How does a binder hold a patch of protein that is mostly helix, crowded with acid, and yet partly greasy? That is the problem posed by this site on a Tyr recombinase domain-containing protein from Eubacteriales. One target helix carries Glu88, Glu89, Glu92 and Asp96, with Ile90 and Tyr93 among them. Nearby helices add Ile14, Ile17, Lys21 and Thr42, and at the edge lie Lys64 and Asp67, one positive and one negative. A good partner has to answer charge with opposite charge and still cover the oily parts. What follows, structures and outcomes alike, comes from a prediction model, not from measurement, and real binding may differ.

Target sequence: MNKKTVALTDQQYIDIITSIKSGFCHAGREYKPNERIATALTLEANLGLRISDILQLHYCDIIKDGDRYRLNISEIKTGKERIFTVPEEIREYINDYRIGNHMTEQQHLFDLSERQIQKHLLHLDNLKMTA

The binder is an antibody Fv, with a heavy and a light chain, each numbered straight through from its first residue.

Starting binder, heavy then light chain: VH: DVQLQESGPSLVKPSQTLSLTCSVTGDSVTSNYWSWIRKFPGNRLEYMGYVKDSGTAEYNPSLKSRISITRDTSKNQYYLDLNSVTTEDTATYYCANRRGQYWGQGTLVTVSA VL: DIVLTQSPATLSVTPGNSVSLSCRASQSVILFLHWYQQKSHESPRLLIKYADTRISGIPSRFSGSGSGTDFTLSINSVETEDFGMYFCQQSFLGIYTFGGGTKLEIK

In silico complex, binder last:
């Protein structure tokens, strides 16, 4: 008998991101649209980085290397250096976000805490990924 | 302000090479990724490929054996060459930047004996 | 290739009414889905990027929604200038692909 792993599907995770981006109601409480949290989670889903590493990013950390873009991350939890290829479409998405929010390349992309993100995820709990 | 203009033949015979030019004004051909897109009779759009700021191109796999997209930085132009055309290549051809912000007017190319 | 299936193929509407156009992807494109308008004898015009982000200068009656595999373009109170073809396009995986289009025409 094949039992489904209870990880959220890509669609379920995207639905959570969409709800956060457009705003939602939970237990009679209205949560306003939050582009920052939605963008951070979109990057987590596309880059395979931990959310804690996403929250430390600056746009200038993305370096053009020949025909590719790369990101060198010192992982907060392990201290390990990792190098990620950033697809061009993802780099453009990040830069559109930065410019639209009037940020310099040297600013943190996200002025957020993990706790703020976790709070939103808990309220969308029936869509939360299960390991 | 960025403007794109396609030029080239409107009629090409089967088995020949279709060659089109896109002239770019208001931006450098090295400051963007530039694409060719075609619209067949019946309103189907096909993304043919694009050339990167490095000069390297990415192609639709269905065309990869027949297509070349190149650029000339001194003329601020980029080009489409499509080899061994058939009547199925009859379409309106557009130049555009990769992100679809700027488009040429389109040029109808008919492939006919 | 990611196949984008648009429905309906043709949509007849009286100006002033609202409509929704559907685009479904053969696999998830996350949010990397864009909408174009093409009127007769014109080049395509980008309306919406990243599923829901309206391009500067596009009227607010146009809106996009959806994610993953199911996307919608909505036009509230259709105006006579809105008639034409509408295409979705993905930029997530492999070569970019377009949907087959929806023709929006006057009823």
């Amino acid at each position: 008998m094949n039992k489904k792993t209870v990880a959220l599907t890509d669609q379920q995770y995207i639905d959570i991101i969409t709800s956060i981006k457009s705003g939602f109601c939970h237990a009679g409480r209205e949560y306003k649209p939050n582009e920052r949290i939605a963008t951070a989670l979109t990057l987590e889903a596309n880059l395979g980085l931990r959310i804690s590493d996403i929250l430390q990013l600056h746009y200038c950390d993305i370096i053009k290397d020949g025909d590719r873009y790369r990101l060198n991350i010192s992982e907060i939890k392990t201290g390990k250096e990792r190098i990620f290829t950033v697809p061009e479409e993802i780099r453009e998405y990040i830069n559109d976000y930065r410019i639209g929010n009037h940020m310099t390349e040297q600013q943190h992309l996200f002025d957020l805490s993990e706790r703020q993100i976790q709070k939103h995820l808990l309220h969308l709990d029936n869509l939360k990924m299960t390991a | 302000d960025v403007q794109l203009q396609e030029s080239g033949p409107s009629l090409v015979k089967p088995s020949q090479t279709l060659s089109l030019t896109c002239s770019v004004t208001g931006d450098s051909v090295t400051s963007n990724y530039w694409s060719w897109i075609r619209k067949f009779p019946g309103n189907r759009l096909e993304y043919m490929g694009y050339v990167k700021d490095s000069g390297t191109a990415e192609y639709n796999p269905s065309l990869k054996s027949r297509i070349s997209i190149t650029r000339d930085t001194s003329k601020n132009q980029y080009y489409l060459d499509l080899n061994s055309v058939t009547t199925e290549d009859t379409a309106t051809y557009y130049c555009a930047n990769r992100r679809g912000q700027y488009w040429g007017q389109g040029t109808l190319v008919t492939v006919s004996a | 290739d990611i196949v984008l299936t648009q429905s309906p193929a043709t949509l007849s509407v009286t100006p002033g009414n609202s409509v929704s156009l559907s685009c479904r992807a053969s696999q998830s494109v996350i949010l990397f889905l864009h909408w174009y308008q093409q009127k007769s004898h014109e080049s395509p015009r980008l309306l919406i990027k990243y599923a829901d982000t309206r391009i500067s200068g596009i009227p607010s009656r146009f809106s996009g929604s959806g994610s993953g595999t199911d996307f919608t373009l909505s036009i509230n109170s259709v105006e006579t200038e809105d008639f034409g073809m509408y295409f979705c396009q993905q930029s997530f995986l492999g070569i970019y692909t377009f949907g087959g289009g929806t023709k929006l025409e006057i009823k």

In the starting model, heavy Arg98 and Arg99 face the acidic helix, heavy Lys52, Asp53 and Ser54 work around Lys64 and Asp67, and the light chain covers the greasier ground with Ile30, Phe32 and Tyr50. Each mutation below is made on the running best, the strongest design so far by prediction.

Would isoleucine in place of heavy Arg98, together with lysine in place of heavy Arg99, strengthen how the binder grips the target? No, the pair is predicted to weaken the grip by a large margin, and the running best stays as it was. Before, Arg98 forms salt bridges with target Glu88, Glu89 and Glu92, while Arg99 packs against Glu92 and pairs with Glu92 and Asp96. Afterwards the model cannot place either new side chain with confidence. Isoleucine has no charge to offer the glutamates, which probably hurts, but the two mutations arrive together and their shares cannot be separated here.

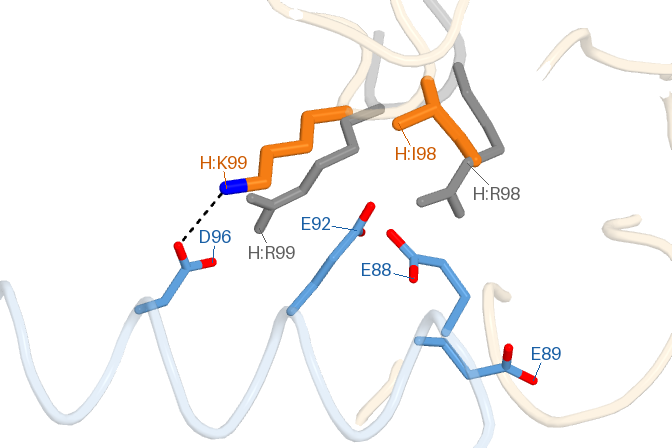
Isoleucine at heavy 98 and lysine at heavy 99 near target Glu88, Glu89, Glu92 and Asp96, with old side chains gray, new ones orange and target residues blue. These views use one predicted model apiece and draw its polar contacts as dashes; some don't hold up in repeat predictions, and the text doesn't count them.

Where does the variant with glycine in place of heavy Arg99 and tyrosine in place of light Leu31 stand relative to the running best? Behind it, by prediction, so neither mutation is kept. Gly99 just grazes Glu92, and the salt bridges to Glu92 and Asp96 are gone, as expected for a residue with no side chain to reach them. Light Tyr31 does make new contacts, packing on Ile17 and hydrogen bonding to Thr42, where Leu31 had only light touches. Heavy Lys52 also picks up Glu88, but light Lys49 loses Asp96. The gains do not make up the deficit, and the pair leaves open how much Tyr31 helps or harms.

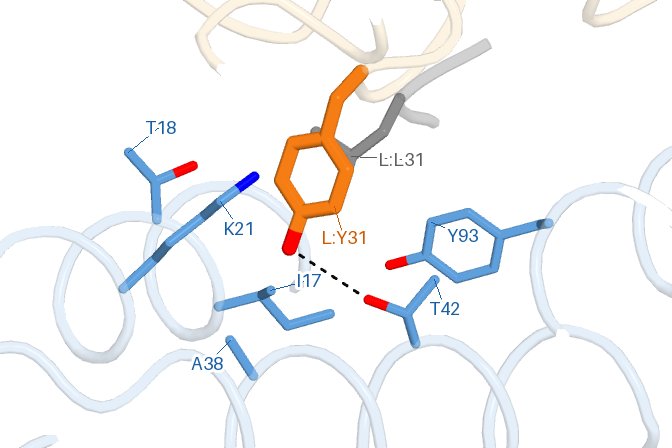
Tyrosine at light 31 near target Ile17, Thr18, Lys21, Ala38, Thr42 and Tyr93.

Does the variant with phenylalanine in place of heavy Arg99 bind the target less or more avidly than the running best? Less avidly, the model predicts, and by a wide gap, so Arg99 remains. The arginine packs on Glu92 and pairs with both Glu92 and Asp96; for the phenylalanine, no trustworthy placement emerges. The likely reason is charge: an aromatic ring can fill space, but it cannot neutralize two acids.

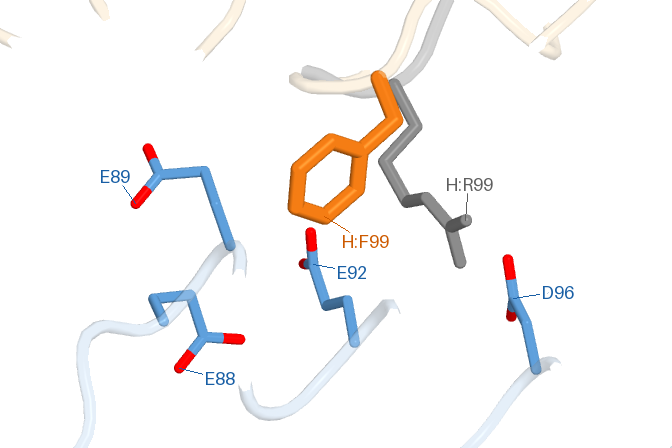
Phenylalanine at heavy 99, laid onto the earlier design's pose, near target Glu88, Glu89, Glu92 and Asp96.

So if I introduce lysine in place of heavy Arg99, this time alone, does binding go down? Yes, it is predicted to drop sharply, and the running best is unchanged. This is instructive, because lysine keeps the positive charge that glycine and phenylalanine lack. Even so, the model finds no dependable position for it beside Glu92 and Asp96. Charge alone therefore seems not to be enough; arginine's larger, flatter charged group may be what suits two neighboring acids. It also shows that this mutation by itself is enough for a large predicted loss, with no help from a change at heavy 98.

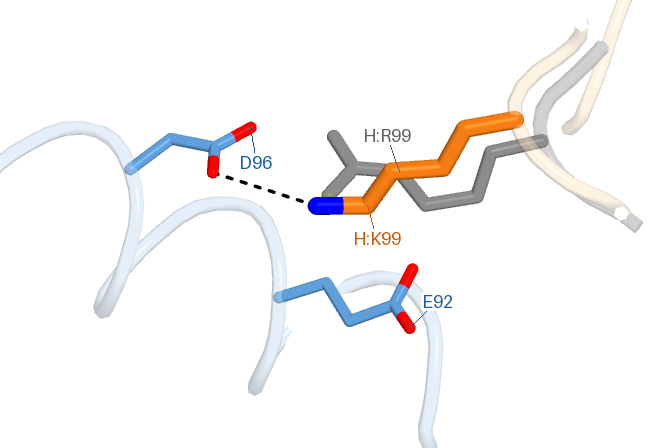
Lysine at heavy 99 near target Glu92 and Asp96.

Does threonine in place of heavy Asp53 impair binding of this binder to the target? Yes, binding is predicted to be badly impaired, and Asp53 stays. The aspartate forms a salt bridge with target Lys64, though it also sits near Asp67, a like charge. One might hope that a neutral residue would ease that repulsion. Instead, the threonine has no settled pose in the model, and the lost attraction to Lys64 probably outweighs any relief.

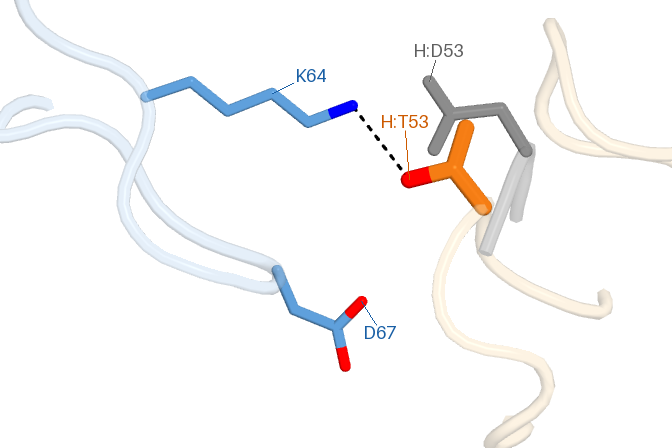
Threonine at heavy 53 near target Lys64 and Asp67.

Would lysine in place of heavy Arg98 strengthen how the binder grips the target? Yes, it is predicted to strengthen binding plainly, and Lys98 is carried forward into the new running best. The arginine pairs with Glu88, Glu89 and Glu92; the lysine keeps Glu89 and Glu92 and gives up Glu88. A positive charge here still suits the acidic helix, but the contacts alone do not explain why one salt bridge fewer should come out ahead.

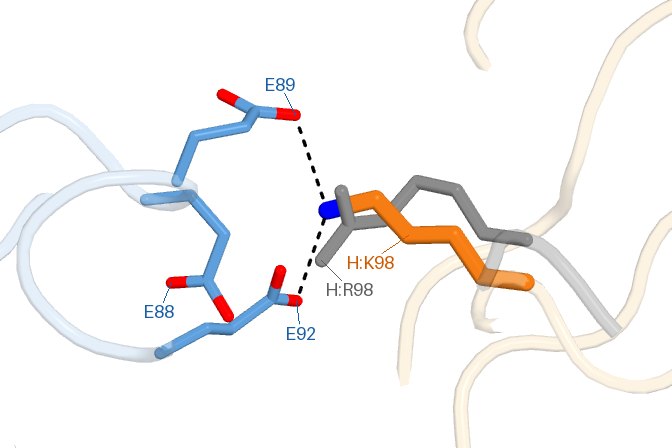
Lysine at heavy 98 near target Glu88, Glu89 and Glu92.

And where does the variant with tyrosine in place of light Phe32 and leucine in place of light Tyr50 stand relative to the running best? Far behind it, by prediction, so both original residues remain. Phe32 packs on target Ile90 and Tyr93, and Tyr50 packs on Tyr93 and Asp96. With both replaced, neither side chain can be located reliably. One change puts a hydroxyl into a greasy contact and the other takes one away beside an acid; either could be harmful, and this trial cannot say which matters more.

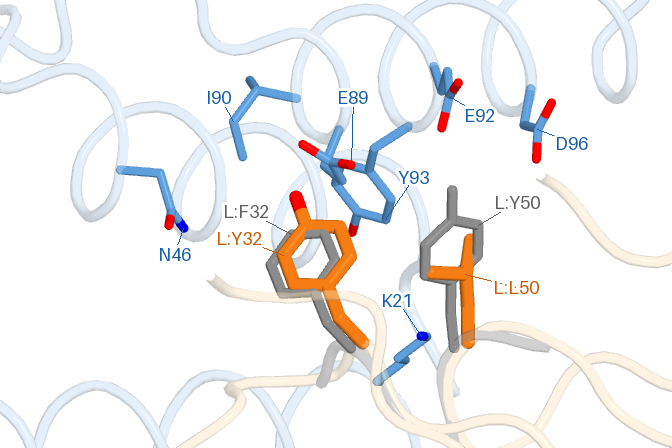
Tyrosine at light 32 and leucine at light 50, laid onto the earlier design's pose, near target Lys21, Asn46, Glu89, Ile90, Glu92, Tyr93 and Asp96.

With Lys98 now in place, does threonine in place of heavy Asp53 bind the target less or more avidly than the running best? Less avidly, and again the predicted gap is large; Asp53 is retained. Its salt bridge with Lys64 is the contact at stake, and threonine, once more without a confident position, has no charge with which to replace it. The same mutation fares the same way in both backgrounds, which makes the inference about charge a little firmer.

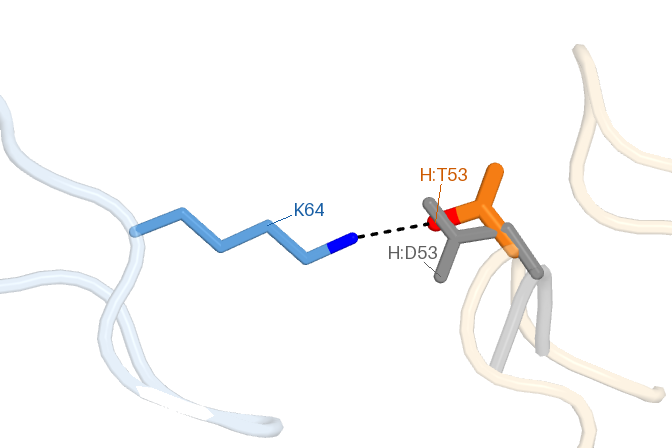
Threonine at heavy 53, in the design carrying heavy Lys98, near target Lys64.

So if I introduce phenylalanine in place of light Tyr50, does binding go down? Yes, a large drop is predicted, and the tyrosine stays. The two side chains differ only by a hydroxyl group, so the ring that packs on Tyr93 and Asp96 is still available. Yet the model no longer settles on a pose for it. The missing polar group, close to the acidic Asp96, is the natural suspect, although no hydrogen bond is listed for Tyr50 in the running best at this stage.

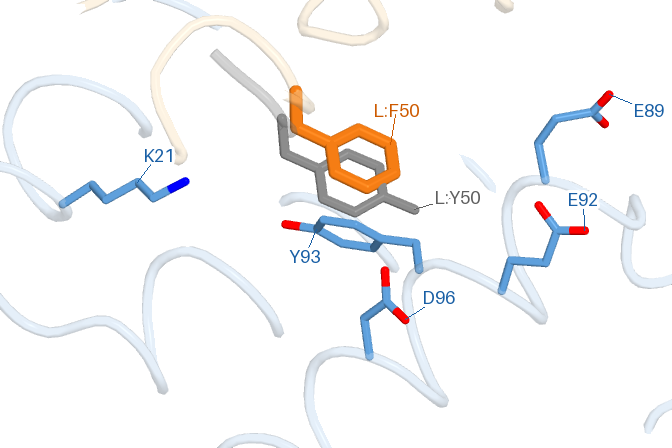
Phenylalanine at light 50 near target Lys21, Glu89, Glu92, Tyr93 and Asp96.

Does tyrosine in place of heavy Lys52 impair binding of this binder to the target? Yes, the prediction is a severe loss, and Lys52 is kept. Here the contacts are a poor guide, since the lysine makes only slight contact with Asp67 in the running best, and the tyrosine has no clear pose to compare. Giving up a positive charge near an aspartate may contribute, but that faint touch hardly accounts for so large an effect.

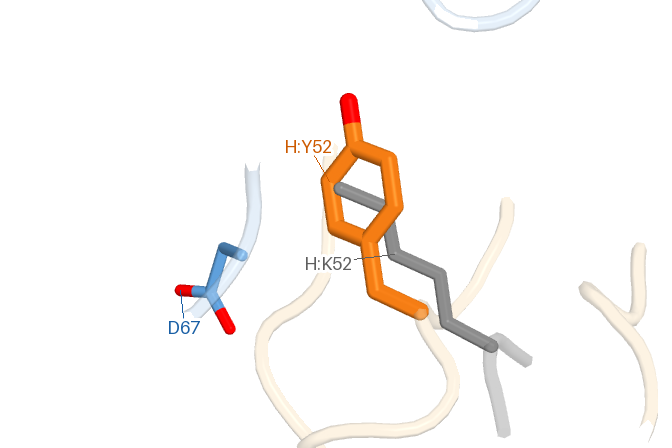
Tyrosine at heavy 52 near target Asp67.

Would isoleucine in place of light Phe32 strengthen how the binder grips the target? No, it is predicted to weaken the grip greatly, and Phe32 remains. The phenylalanine packs on Ile90 and Tyr93, whereas the isoleucine merely brushes Ile90. Light Tyr50 gains a hydrogen bond to Asp96, but heavy Lys98 loses its salt bridge with Glu89. The smaller side chain probably leaves part of the greasy surface uncovered.

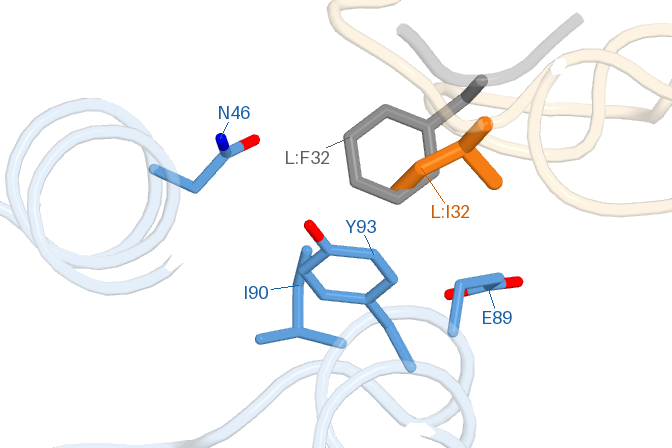
Isoleucine at light 32 near target Asn46, Glu89, Ile90 and Tyr93.

Where does isoleucine in place of heavy Val29 stand relative to the running best? Level with it, by prediction, so the running best keeps its valine. Neither residue has a lasting contact with the target, and the two are similar in size and equally nonpolar. A small change away from the interface would be expected to matter little.

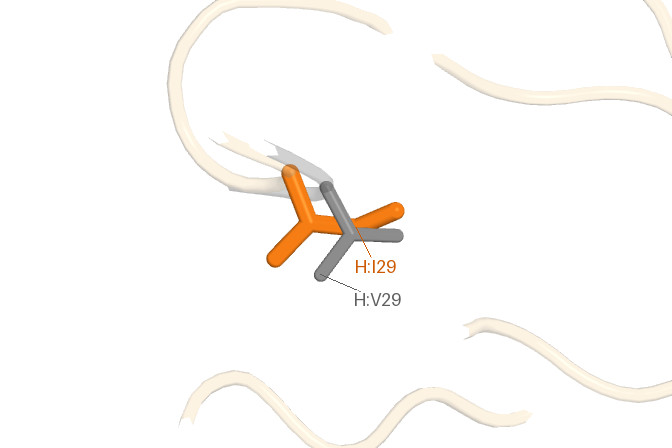
Isoleucine at heavy 29, with no target residue close enough to be drawn.

Does isoleucine in place of light Tyr50 make the binder hold the target less or more avidly than the running best? Much less avidly, according to the model, and Tyr50 stays. The tyrosine's packing on Tyr93 and Asp96 gives way to a side chain with no reliable placement. Isoleucine lacks both the ring and the hydroxyl; since phenylalanine keeps the ring and still does badly, the polar group again looks important.

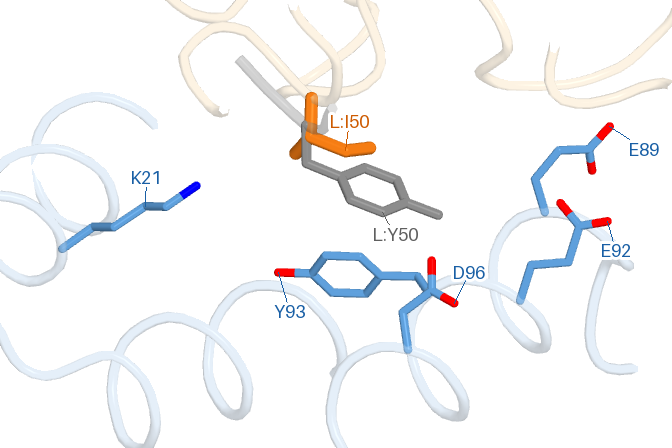
Isoleucine at light 50 near target Lys21, Glu89, Glu92, Tyr93 and Asp96.

So if I introduce proline in place of light Leu31, does binding go down? No, it is predicted to go up, by a plain margin, and Pro31 is carried forward. Leu31 only skims Ile17, Lys21 and Thr42; the proline packs on Thr42 and Tyr93. Around it, light Phe32 gains packing on Glu89 and light Tyr50 gains a hydrogen bond to Asp96, while heavy Thr56 loses Asp67 and light Ser67 loses Thr18. A compact, nonpolar residue appears to fit well beside the Tyr93 ring.

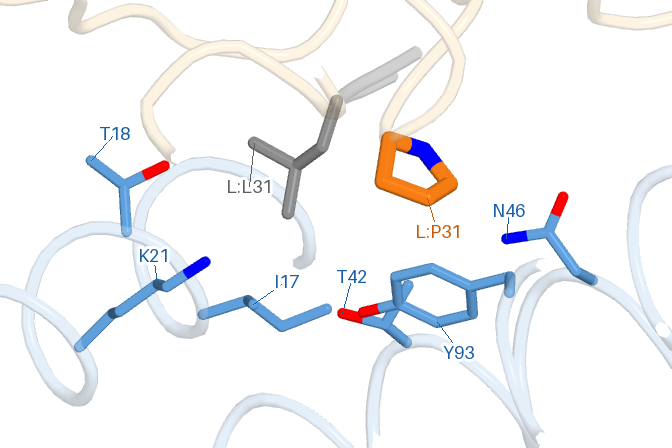
Proline at light 31 near target Ile17, Thr18, Lys21, Thr42, Asn46 and Tyr93.

Does leucine in place of light Phe32, joined by tryptophan in place of light Ala51, impair binding of this binder to the target? No, the pair is predicted to improve it plainly, and both mutations are carried forward. Leu32 still packs on Glu89 and Ile90, giving up Tyr93. Trp51 packs on Lys21, where the small alanine had no steady contact. Heavy Thr56 regains its hydrogen bond to Asp67 and light Ser28 packs on Ile14, though heavy Lys52 loses its salt bridge with Asp67. Tryptophan's broad surface may help by covering Lys21, but no trial separates it from Leu32.

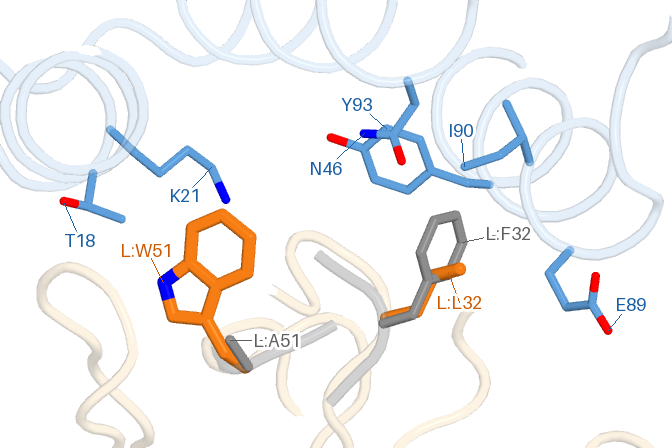
Leucine at light 32 and tryptophan at light 51 near target Thr18, Lys21, Asn46, Glu89, Ile90 and Tyr93.

Would isoleucine in place of heavy Tyr33 strengthen how the binder grips the target? No, predicted binding stays roughly where it was, and the running best keeps its tyrosine. Tyr33 packs on Glu88, while Ile33 scarcely meets it. Elsewhere, light Pro31 gains packing on Ile90 and heavy Lys98 loses its salt bridge with Glu92. These shifts may roughly cancel out.

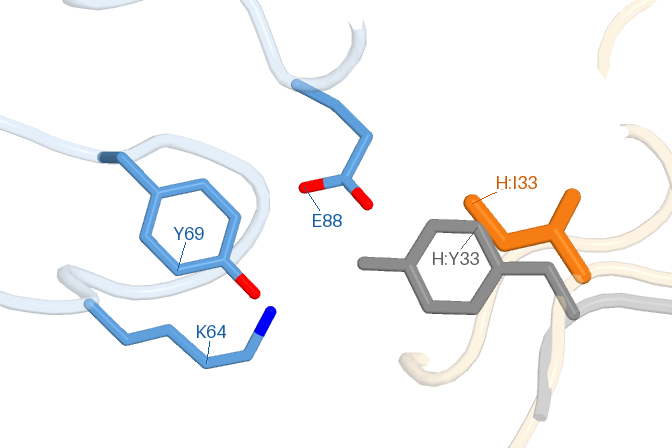
Isoleucine at heavy 33 near target Lys64, Tyr69 and Glu88.

The overall best is therefore the design with heavy Lys98 and light Pro31, Leu32 and Trp51, predicted to bind far better than the starting binder.

Final binder, heavy then light chain: VH: DVQLQESGPSLVKPSQTLSLTCSVTGDSVTSNYWSWIRKFPGNRLEYMGYVKDSGTAEYNPSLKSRISITRDTSKNQYYLDLNSVTTEDTATYYCANKRGQYWGQGTLVTVSA VL: DIVLTQSPATLSVTPGNSVSLSCRASQSVIPLLHWYQQKSHESPRLLIKYWDTRISGIPSRFSGSGSGTDFTLSINSVETEDFGMYFCQQSFLGIYTFGGGTKLEIK

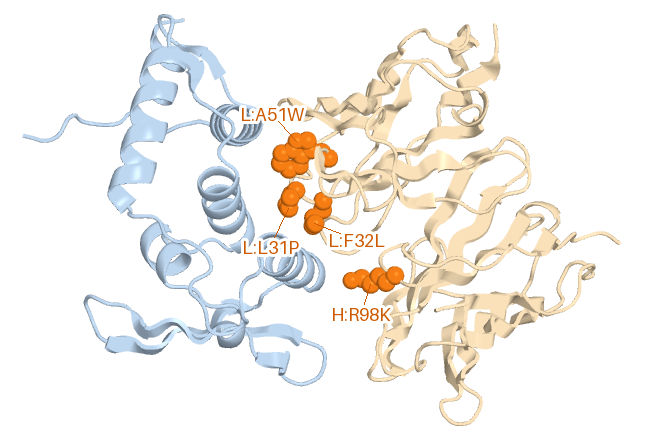
The whole final complex, with the target in pale blue, the binder in pale orange, and the side chains that differ from the start as orange spheres.

So what does this target want from a binder? Above all, the predictions favor positive charge against the acidic helix, matched to each position. Heavy 99 wants arginine, facing Glu92 and Asp96: lysine and phenylalanine each do badly alone, and glycine does badly in company. Heavy 98 favors lysine over arginine, facing Glu89 and Glu92; isoleucine there was tried only alongside a harmful partner.

At the edge, keep a negative charge at heavy 53 for Lys64, since threonine fails in two backgrounds. Keep lysine at heavy 52 rather than tyrosine, although its contacts do not fully show why.

On the light chain, keep tyrosine at 50, where a ring and a hydroxyl meet Tyr93 and Asp96; phenylalanine and isoleucine both cost a great deal. Position 31 favors compact proline beside Thr42 and Tyr93. Position 32 wants a nonpolar side chain that truly packs on Ile90: phenylalanine serves, isoleucine falls short, and leucine does well in company with Trp51. That tryptophan, lying over Lys21, is promising but unproven on its own. Heavy 29 and 33 look tolerant of the single changes tried, so effort is better spent elsewhere.

What the predictions advise against is removing a charge that has a partner, or assuming that a similar residue will do the same job.